The target was an AraC-type DNA-binding protein from Alphaproteobacteria.

Target sequence: MLRPGDLGAEPWAAAGLRLLHLEADFAGPGGTAILSRLIEIVVIQAARRSVRVPGGRPAGFLAALTDPALSRALAAIHGAPERDWRVVDLARLAALSRAGFARRFAETVGATPIDYLTDWRLAKARALLSDTALSMDDIAERCGYRSVPSFTRRFKARFGKGPGAFRRSRPGA

Starting binder sequence: SKEEKEKLKKEIEKTFEEAMAMREYMKIKEEEEEEKGGDDDFIFSFMIFLIILIFKLAILYIKYILL

A model of the two together, with the target as the first chain:
Amino acid sequence: MLRPGDLGAEPWAAAGLRLLHLEADFAGPGGTAILSRLIEIVVIQAARRSVRVPGGRPAGFLAALTDPALSRALAAIHGAPERDWRVVDLARLAALSRAGFARRFAETVGATPIDYLTDWRLAKARALLSDTALSMDDIAERCGYRSVPSFTRRFKARFGKGPGAFRRSRPGA
Amino acid sequence: SKEEKEKLKKEIEKTFEEAMAMREYMKIKEEEEEEKGGDDDFIFSFMIFLIILIFKLAILYIKYILL
Repeated sequence: MLRPGDLGAEPWAAAGLRLLHLEADFAGPGGTAILSRLIEIVVIQAARRSVRVPGGRPAGFLAALTDPALSRALAAIHGAPERDWRVVDLARLAALSRAGFARRFAETVGATPIDYLTDWRLAKARALLSDTALSMDDIAERCGYRSVPSFTRRFKARFGKGPGAFRRSRPGA
Repeated sequence: SKEEKEKLKKEIEKTFEEAMAMREYMKIKEEEEEEKGGDDDFIFSFMIFLIILIFKLAILYIKYILL
């Protein structure tokens, strides 16, 4: 069973860190190849431990990363969460029909595309609140909210407290 | 060069932001799974992606220092 702490102590994780160090010394096209091999190893290990997949197709977020269609949609969401993405836009990036994309994304990722985007925006907001001194205006803009009041309302609805209260309540902040 | 170093700095910042957002996304989903009382293996998929982002950060940072 792959657990959060397992990778820090495992022999293959230590080997991966050594390979990253060696690549830094030689900076060049070999770095891309080494990173690809490390990702492949991690994917294989996760697949060996993954839960059942209906119809034999891999499930879970990692499967979405290796799916060319879904990975393009995820990259768009992660790279520009502030953009007004609609399902049709993401489906076009994935080169799938709207219905086919929505079904495949939900089956693989475990959330609808819009629910994923919504939670990703709020996750980014939580990270910015914790790790930066950015103003509420700046955070709302970077996360795709048109106003601080709408950002505050959505954040509070999702997490039970406003973003200001969240920032003040962080331990060790 | 200065231009190369600045491009690396921007890429490091973007990758760091993505990694921190993924960490928070995992926390949100872990809280949902605890409320439902379930154990969902797809959360480990997000952890693996976070580790990949950390590896990418390490490579970029080493390149930045060496420039």

Every structure and effect here was computed rather than measured, by comparing predicted interfaces between designs.

## Design 1: position 21

We begin with A to I at binder position 21. By the model's reckoning, this variant was a stronger binder than the starting sequence. In the first helix, alanine had rested against the target's W120 and K124. Isoleucine kept both and reached A123, probably filling that hydrophobic patch more completely, while binder E17 gained a salt bridge to target K124. This became the template, our best design so far and the base for further mutations.

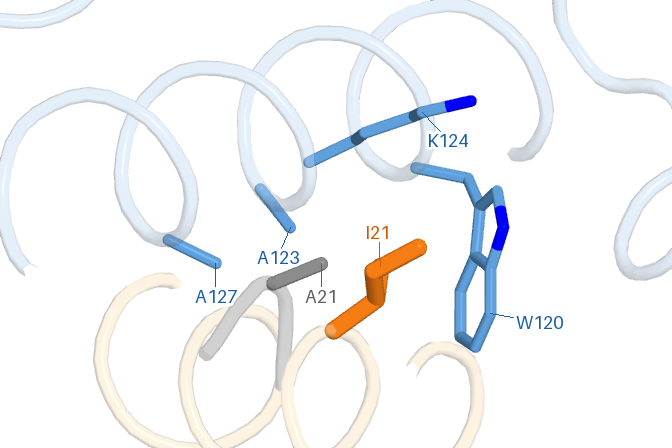
A to I at position 21 near target W120, A123 and K124, with the old side chain gray, the new one orange and target residues blue. Dashes in these pictures mark polar contacts in a single prediction; the text follows the consensus of the predictions, so the two can differ.

## Design 2: positions 22, 24 and 40

The sequence containing M to F at position 22, E to F at 24 and D to E at 40 was predicted to bind far more loosely. Binder F22 still met target F61 and W120, and position 40 made no lasting contact either way. Binder F24 lost glutamate's salt bridges to target R126 and R170, a plausible cost, though the mutations came together and the pose moved. The template stayed.

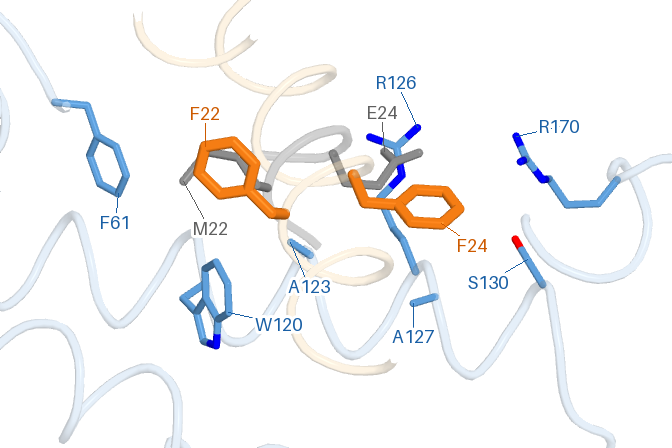
E to F at position 24 and M to F at 22, with target F61, W120, R126 and R170.

## Design 3: positions 18, 21 and 45

Under E to V at position 18, I to L at 21 and S to V at 45, modelled binding was much worse. Valine could not keep binder E18's hydrogen bond to target H78, L21 let go of target A123, and V45 lost target P58. The binder shifted, and its E17 salt bridge broke. Any of these losses could have contributed, and none of the mutations was kept.

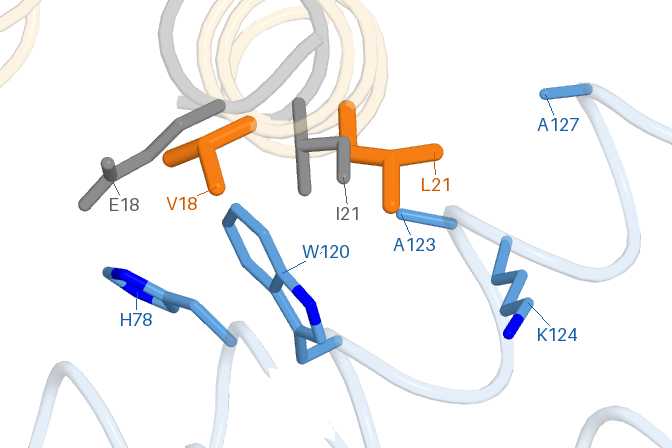
I to L at position 21 and E to V at 18, with target H78, W120, A123 and K124.

## Design 4: position 28

With I to M at position 28, the model reckoned the variant about as good a binder as the template. Isoleucine had touched target A123, R126 and F159, and the longer methionine added D119 and L122. The wider reach brought no evident benefit, so isoleucine stayed.

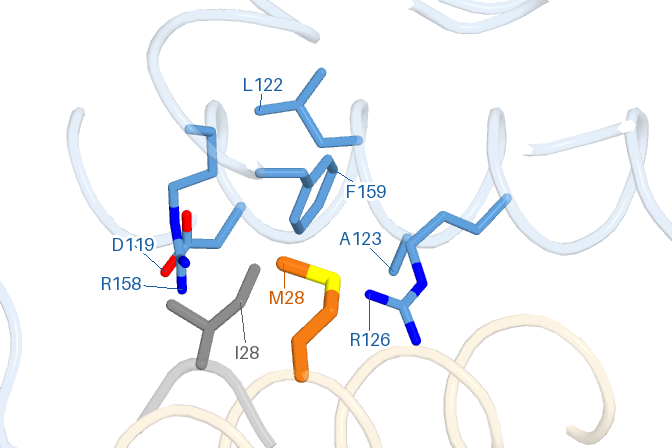
I to M at position 28, with target D119, L122, A123, R126 and F159.

## Design 5: position 58

The sequence containing A to V at position 58 bound with essentially unchanged tightness in the prediction. In the second helix, alanine had lain against target L20 and L35, whereas valine met L20 and I39. One hydrophobic contact seemed simply to replace another, and the template stood.

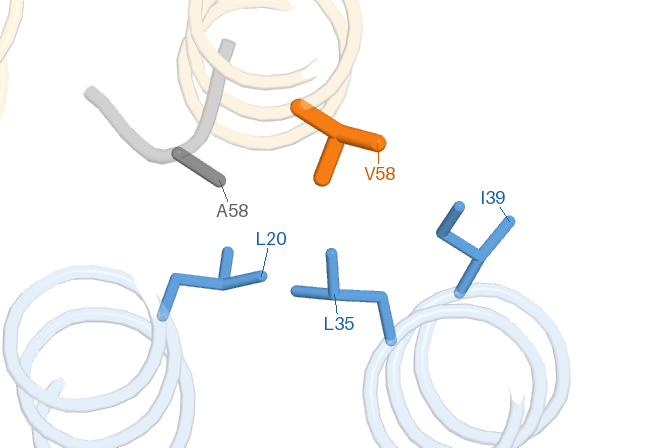
A to V at position 58, with target L20, L35 and I39.

## Design 6: positions 18, 21 and 28

Under E to A at position 18, I to R at 21 and I to T at 28, predicted binding was far worse. The model could not place the binder reliably, leaving no new contacts to read. Removing the hydrogen bond to target H78, putting a charge beside W120 and setting a polar group by F159 were all possible causes. We kept the template.

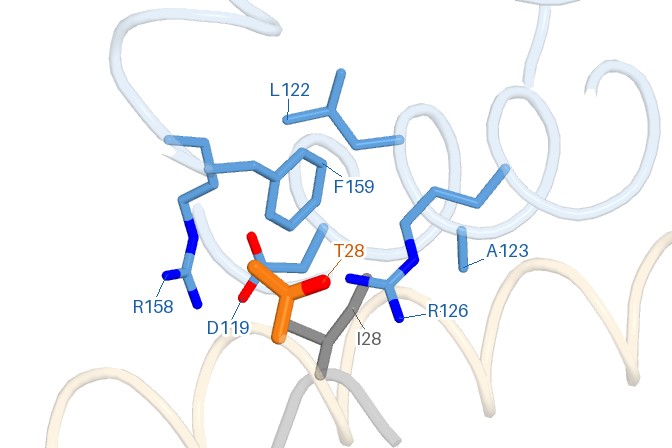
I to T at position 28, with the variant overlaid on the earlier pose near target A123, R126 and F159.

## Design 7: positions 27, 44 and 66

Next came K to A at position 27, F to L at 44 and L to S at 66, which the model judged about level with the template. Alanine removed a positive charge near target R170. As the pose shifted, position 44 traded target A46 and R49 for S50, and position 66 lost a faint touch on target A27. These effects were either small or offsetting, and nothing was carried forward.

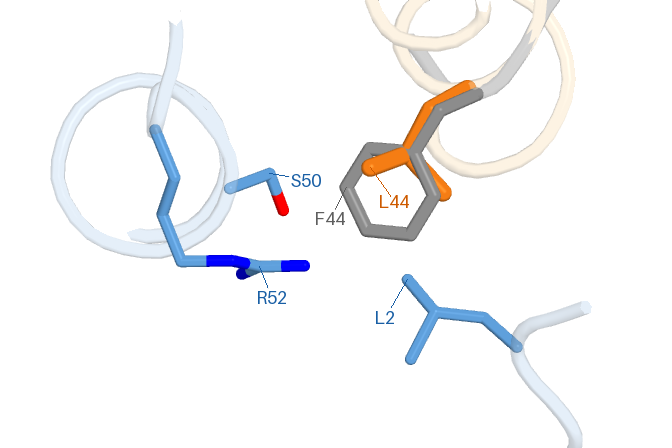
F to L at position 44, with the old binder overlaid on the new pose near target L2, S50 and R52.

## Design 8: positions 28, 58 and 65

The sequence containing I to V at position 28, A to L at 58 and I to V at 65 was expected to bind about as tightly as before. Binder V28 held target R126 and F159 but lost A123. Positions 58 and 65 lost their contacts in a shifted pose, suggesting that this end of the second helix contributed little. The template remained.

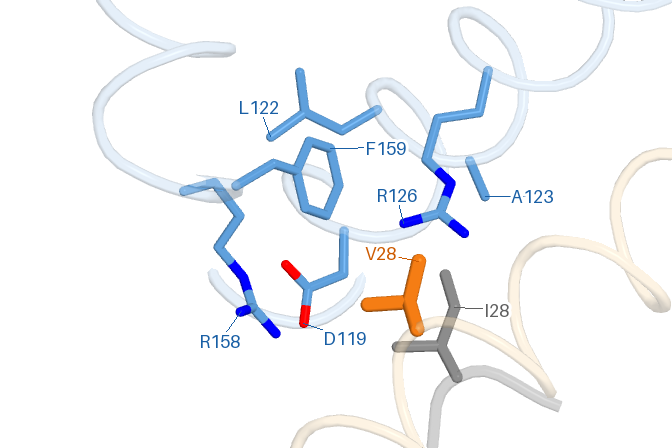
I to V at position 28, with target A123, R126 and F159.

## Design 9: position 48

Under I to Y at position 48, computed binding was essentially unaffected. Tyrosine met the same target residues as isoleucine, A46 and L62. The site apparently had room for a ring without rewarding it, and the mutation was set aside.

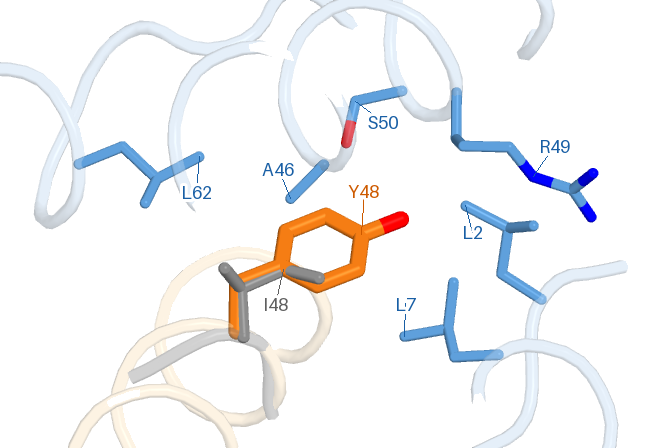
I to Y at position 48, with the old binder overlaid on the new pose near target A46 and L62.

## Design 10: position 58

By the model's estimate, A to D at position 58 gave about as good a binder as the template. Aspartate abandoned target L20 and L35, and the pose adjusted. A charge would normally be costly against leucines, so this contact was probably dispensable. Alanine stayed.

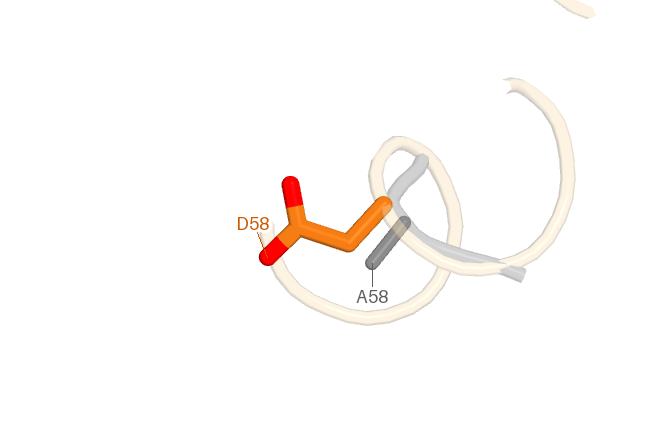
A to D at position 58, with the old binder overlaid on the new pose and no target residue near enough to draw.

## Design 11: positions 6, 21 and 48

The sequence containing E to K at position 6, I to V at 21 and I to V at 48 showed about the same predicted tightness. Position 6 had no stable target contact, and V48 kept target L62 while losing A46. Binder V21 preserved the contacts with target W120, A123 and K124, perhaps because valine shares isoleucine's branching near the backbone. The template was unchanged.

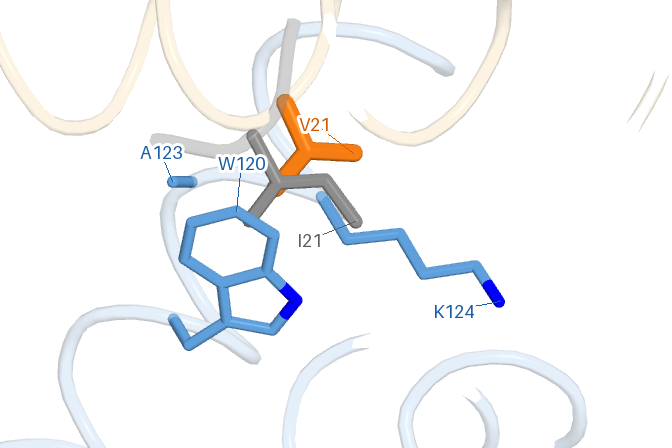
I to V at position 21, with target W120, A123 and K124.

## Design 12: position 46

Under F to L at position 46, predicted binding was better. Both side chains lay against target F61, but the pose shifted, bringing binder F42 onto F61 and binder Y25 onto target A123. The smaller leucine may have let both helices settle more snugly. This became the new template.

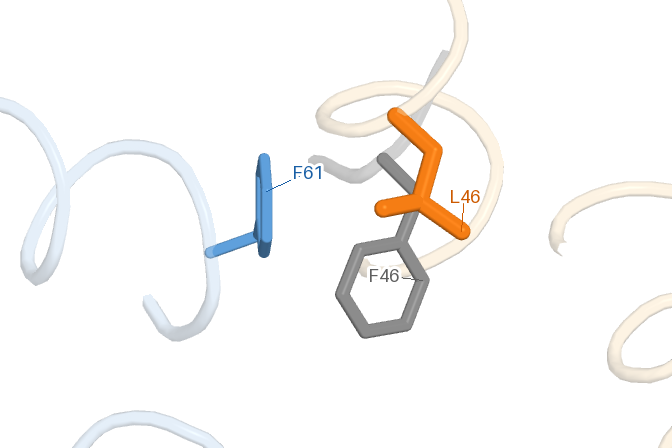
F to L at position 46, with target F61.

## Design 13: positions 44, 45 and 56

The model rated the variant with F to R at position 44, S to D at 45 and K to L at 56 a much weaker binder. It adopted a different pose, in which none of these positions held the target. Binder F44 had lain along target Q45, A46 and R49, and binder S45 against L62. New charges at those spots may have been disruptive, though neither was tested alone. The template stood.

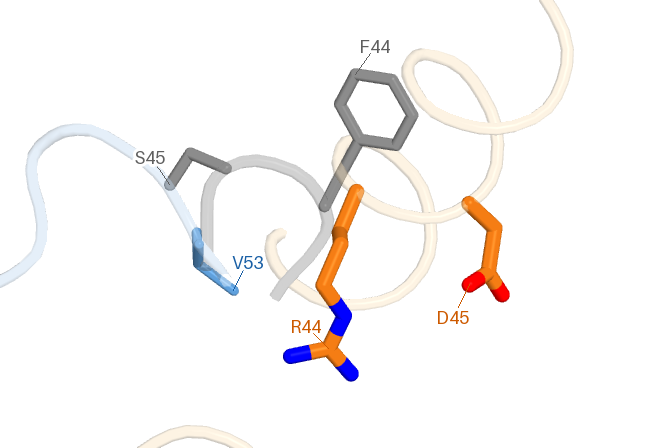
F to R at position 44 and S to D at 45, with the old binder overlaid on the new pose near target V53.

## Design 14: position 31

The sequence containing E to W at position 31 was modelled as binding with much the same tightness. Glutamate's salt bridge to target R126 vanished, and tryptophan only grazed R158 and F159 in a shifted pose. That bridge appeared expendable, but the swap gained nothing and was dropped.

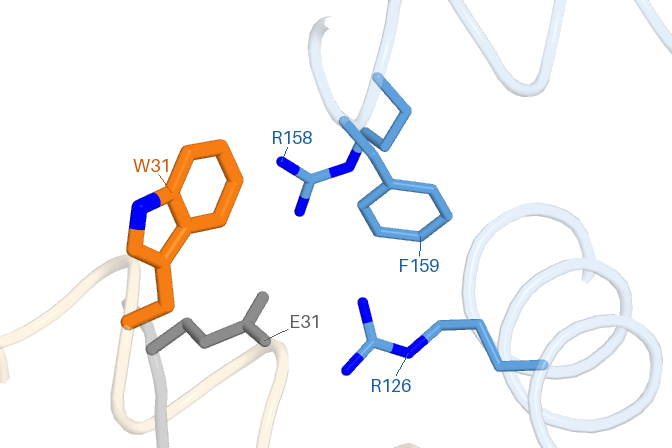
E to W at position 31, with target R126, R158 and F159.

## Design 15: position 22

Under M to F at position 22, now on its own, computed binding was worse. The ring met target F61 and W120 as methionine had, but the binder moved and its Y25 lost target A123. A flexible chain probably fitted between those aromatics better than a rigid ring, which may also explain part of design 2. Methionine stayed.

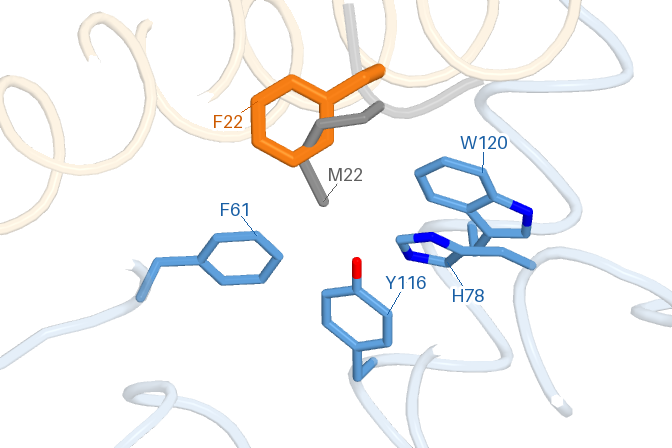
M to F at position 22, with target F61, H78, Y116 and W120.

## Design 16: position 32

By the model's reckoning, E to W at position 32 made a weaker binder than the template. Glutamate had formed a salt bridge with target R158, despite sitting near the like-charged D119. Tryptophan merely leaned on R158, and the pose shifted. The charge pairing seemed worth more than the added bulk, so glutamate stayed.

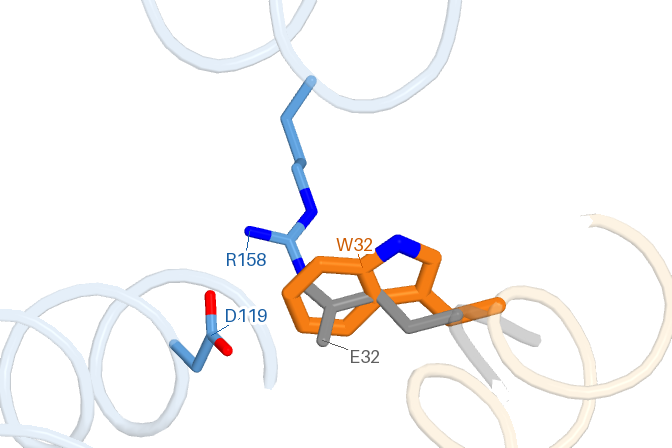
E to W at position 32, with target D119 and R158.

## Design 17: position 44

The sequence containing F to M at position 44 was predicted to bind about as tightly as the template. With some movement of the binder, methionine kept target R49 but gave up Q45 and A46. The ring was apparently not essential, and the template held.

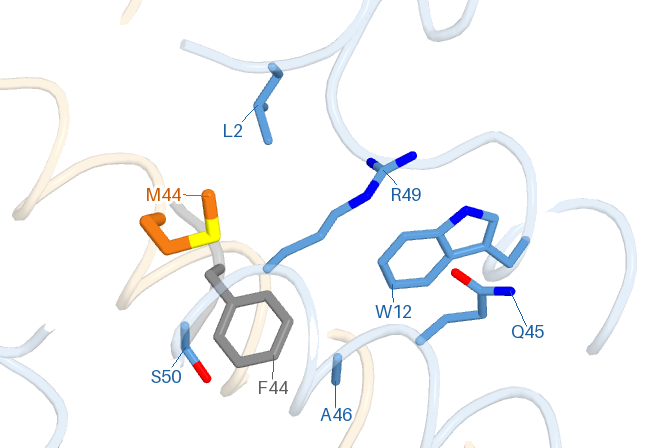
F to M at position 44, with target Q45, A46 and R49.

## Design 18: positions 28, 47 and 55

Under I to R at position 28, M to H at 47 and F to N at 55, expected binding was far worse, and no trustworthy pose emerged. Binder I28 had sat beside target R126, where another arginine could be repelled. Binder F55 had covered target L35, a poor partner for asparagine, while M47 had made no regular contact. The causes could not be separated, and all were discarded.

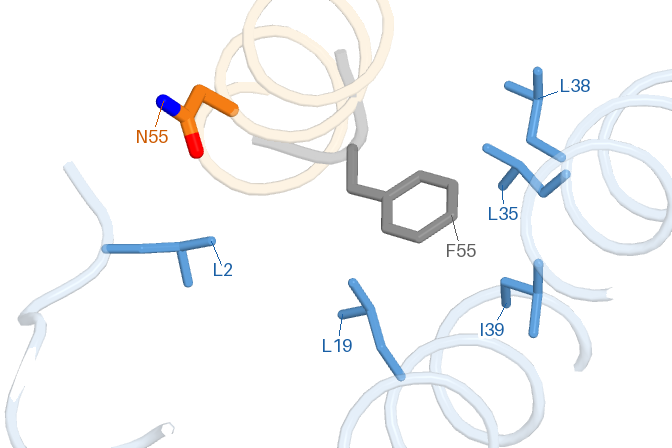
F to N at position 55, with the variant overlaid on the earlier pose near target L35, L38 and I39.

## Design 19: positions 28, 45 and 49

The model judged the variant with I to M at position 28, S to E at 45 and F to Y at 49 a stronger binder than the template. Binder M28 again extended to target D119 and L122. Where serine had only touched target L62, E45 also met G60 and hydrogen-bonded to the backbone of F61 and L62. Binder Y49 kept target F61 and L65 but lost H78, and the pose shifted.

Methionine alone had made little difference on an earlier template, so the new hydrogen bonds were an appealing explanation, though an unproven one. All three mutations were kept.

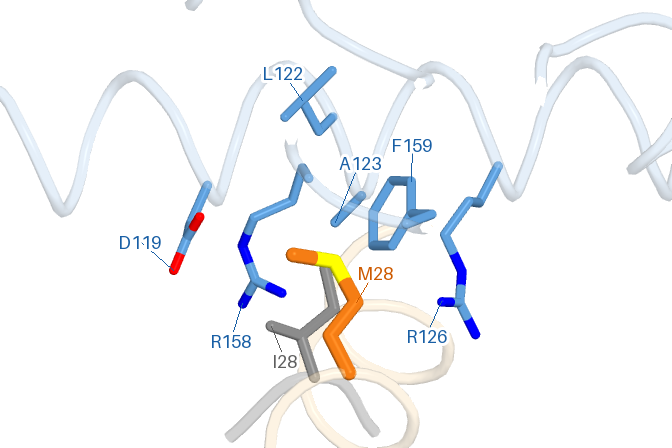
I to M at position 28, with target D119, L122, A123, R126 and F159.

## What the target wants

Design 19 was the best overall, predicted to bind far better than the start, with a confidently modelled interface. It carried A to I at position 21, I to M at 28, S to E at 45, F to L at 46 and F to Y at 49.

Final binder sequence: SKEEKEKLKKEIEKTFEEAMIMREYMKMKEEEEEEKGGDDDFIFELMIYLIILIFKLAILYIKYILL

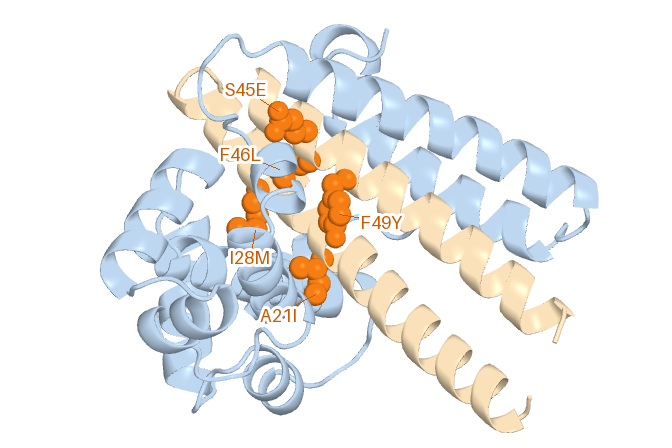
The whole final complex, with the target pale blue, the binder pale orange and side chains that differ from the start as orange spheres.

On the first helix, the predictions favored a hydrophobic face along the target's W120, A123 and F159: isoleucine or perhaps valine at binder position 21, flexible methionine at 22, and a nonpolar chain at 28. Binder Y25 lay along that face too, but was never varied. Glutamates bordered it, with E32 pairing with target R158 and, on less direct evidence, E24 with R126 and R170 and E18 with H78.

On the second helix, the predictions favored leucine over phenylalanine at 46, against target F61. Glutamate at 45, bonding to the target backbone, and tyrosine at 49 were supported only as part of a combination. Positions 31, 48 and 58 were tolerant, and 44 accepted other hydrophobic chains.

The predictions argued against phenylalanine at 22 and tryptophan at 32. More tentatively, since these came in combinations, they discouraged removing the glutamates at 18 and 24, or putting charged or polar side chains at the hydrophobic positions 21, 28, 44 and 55.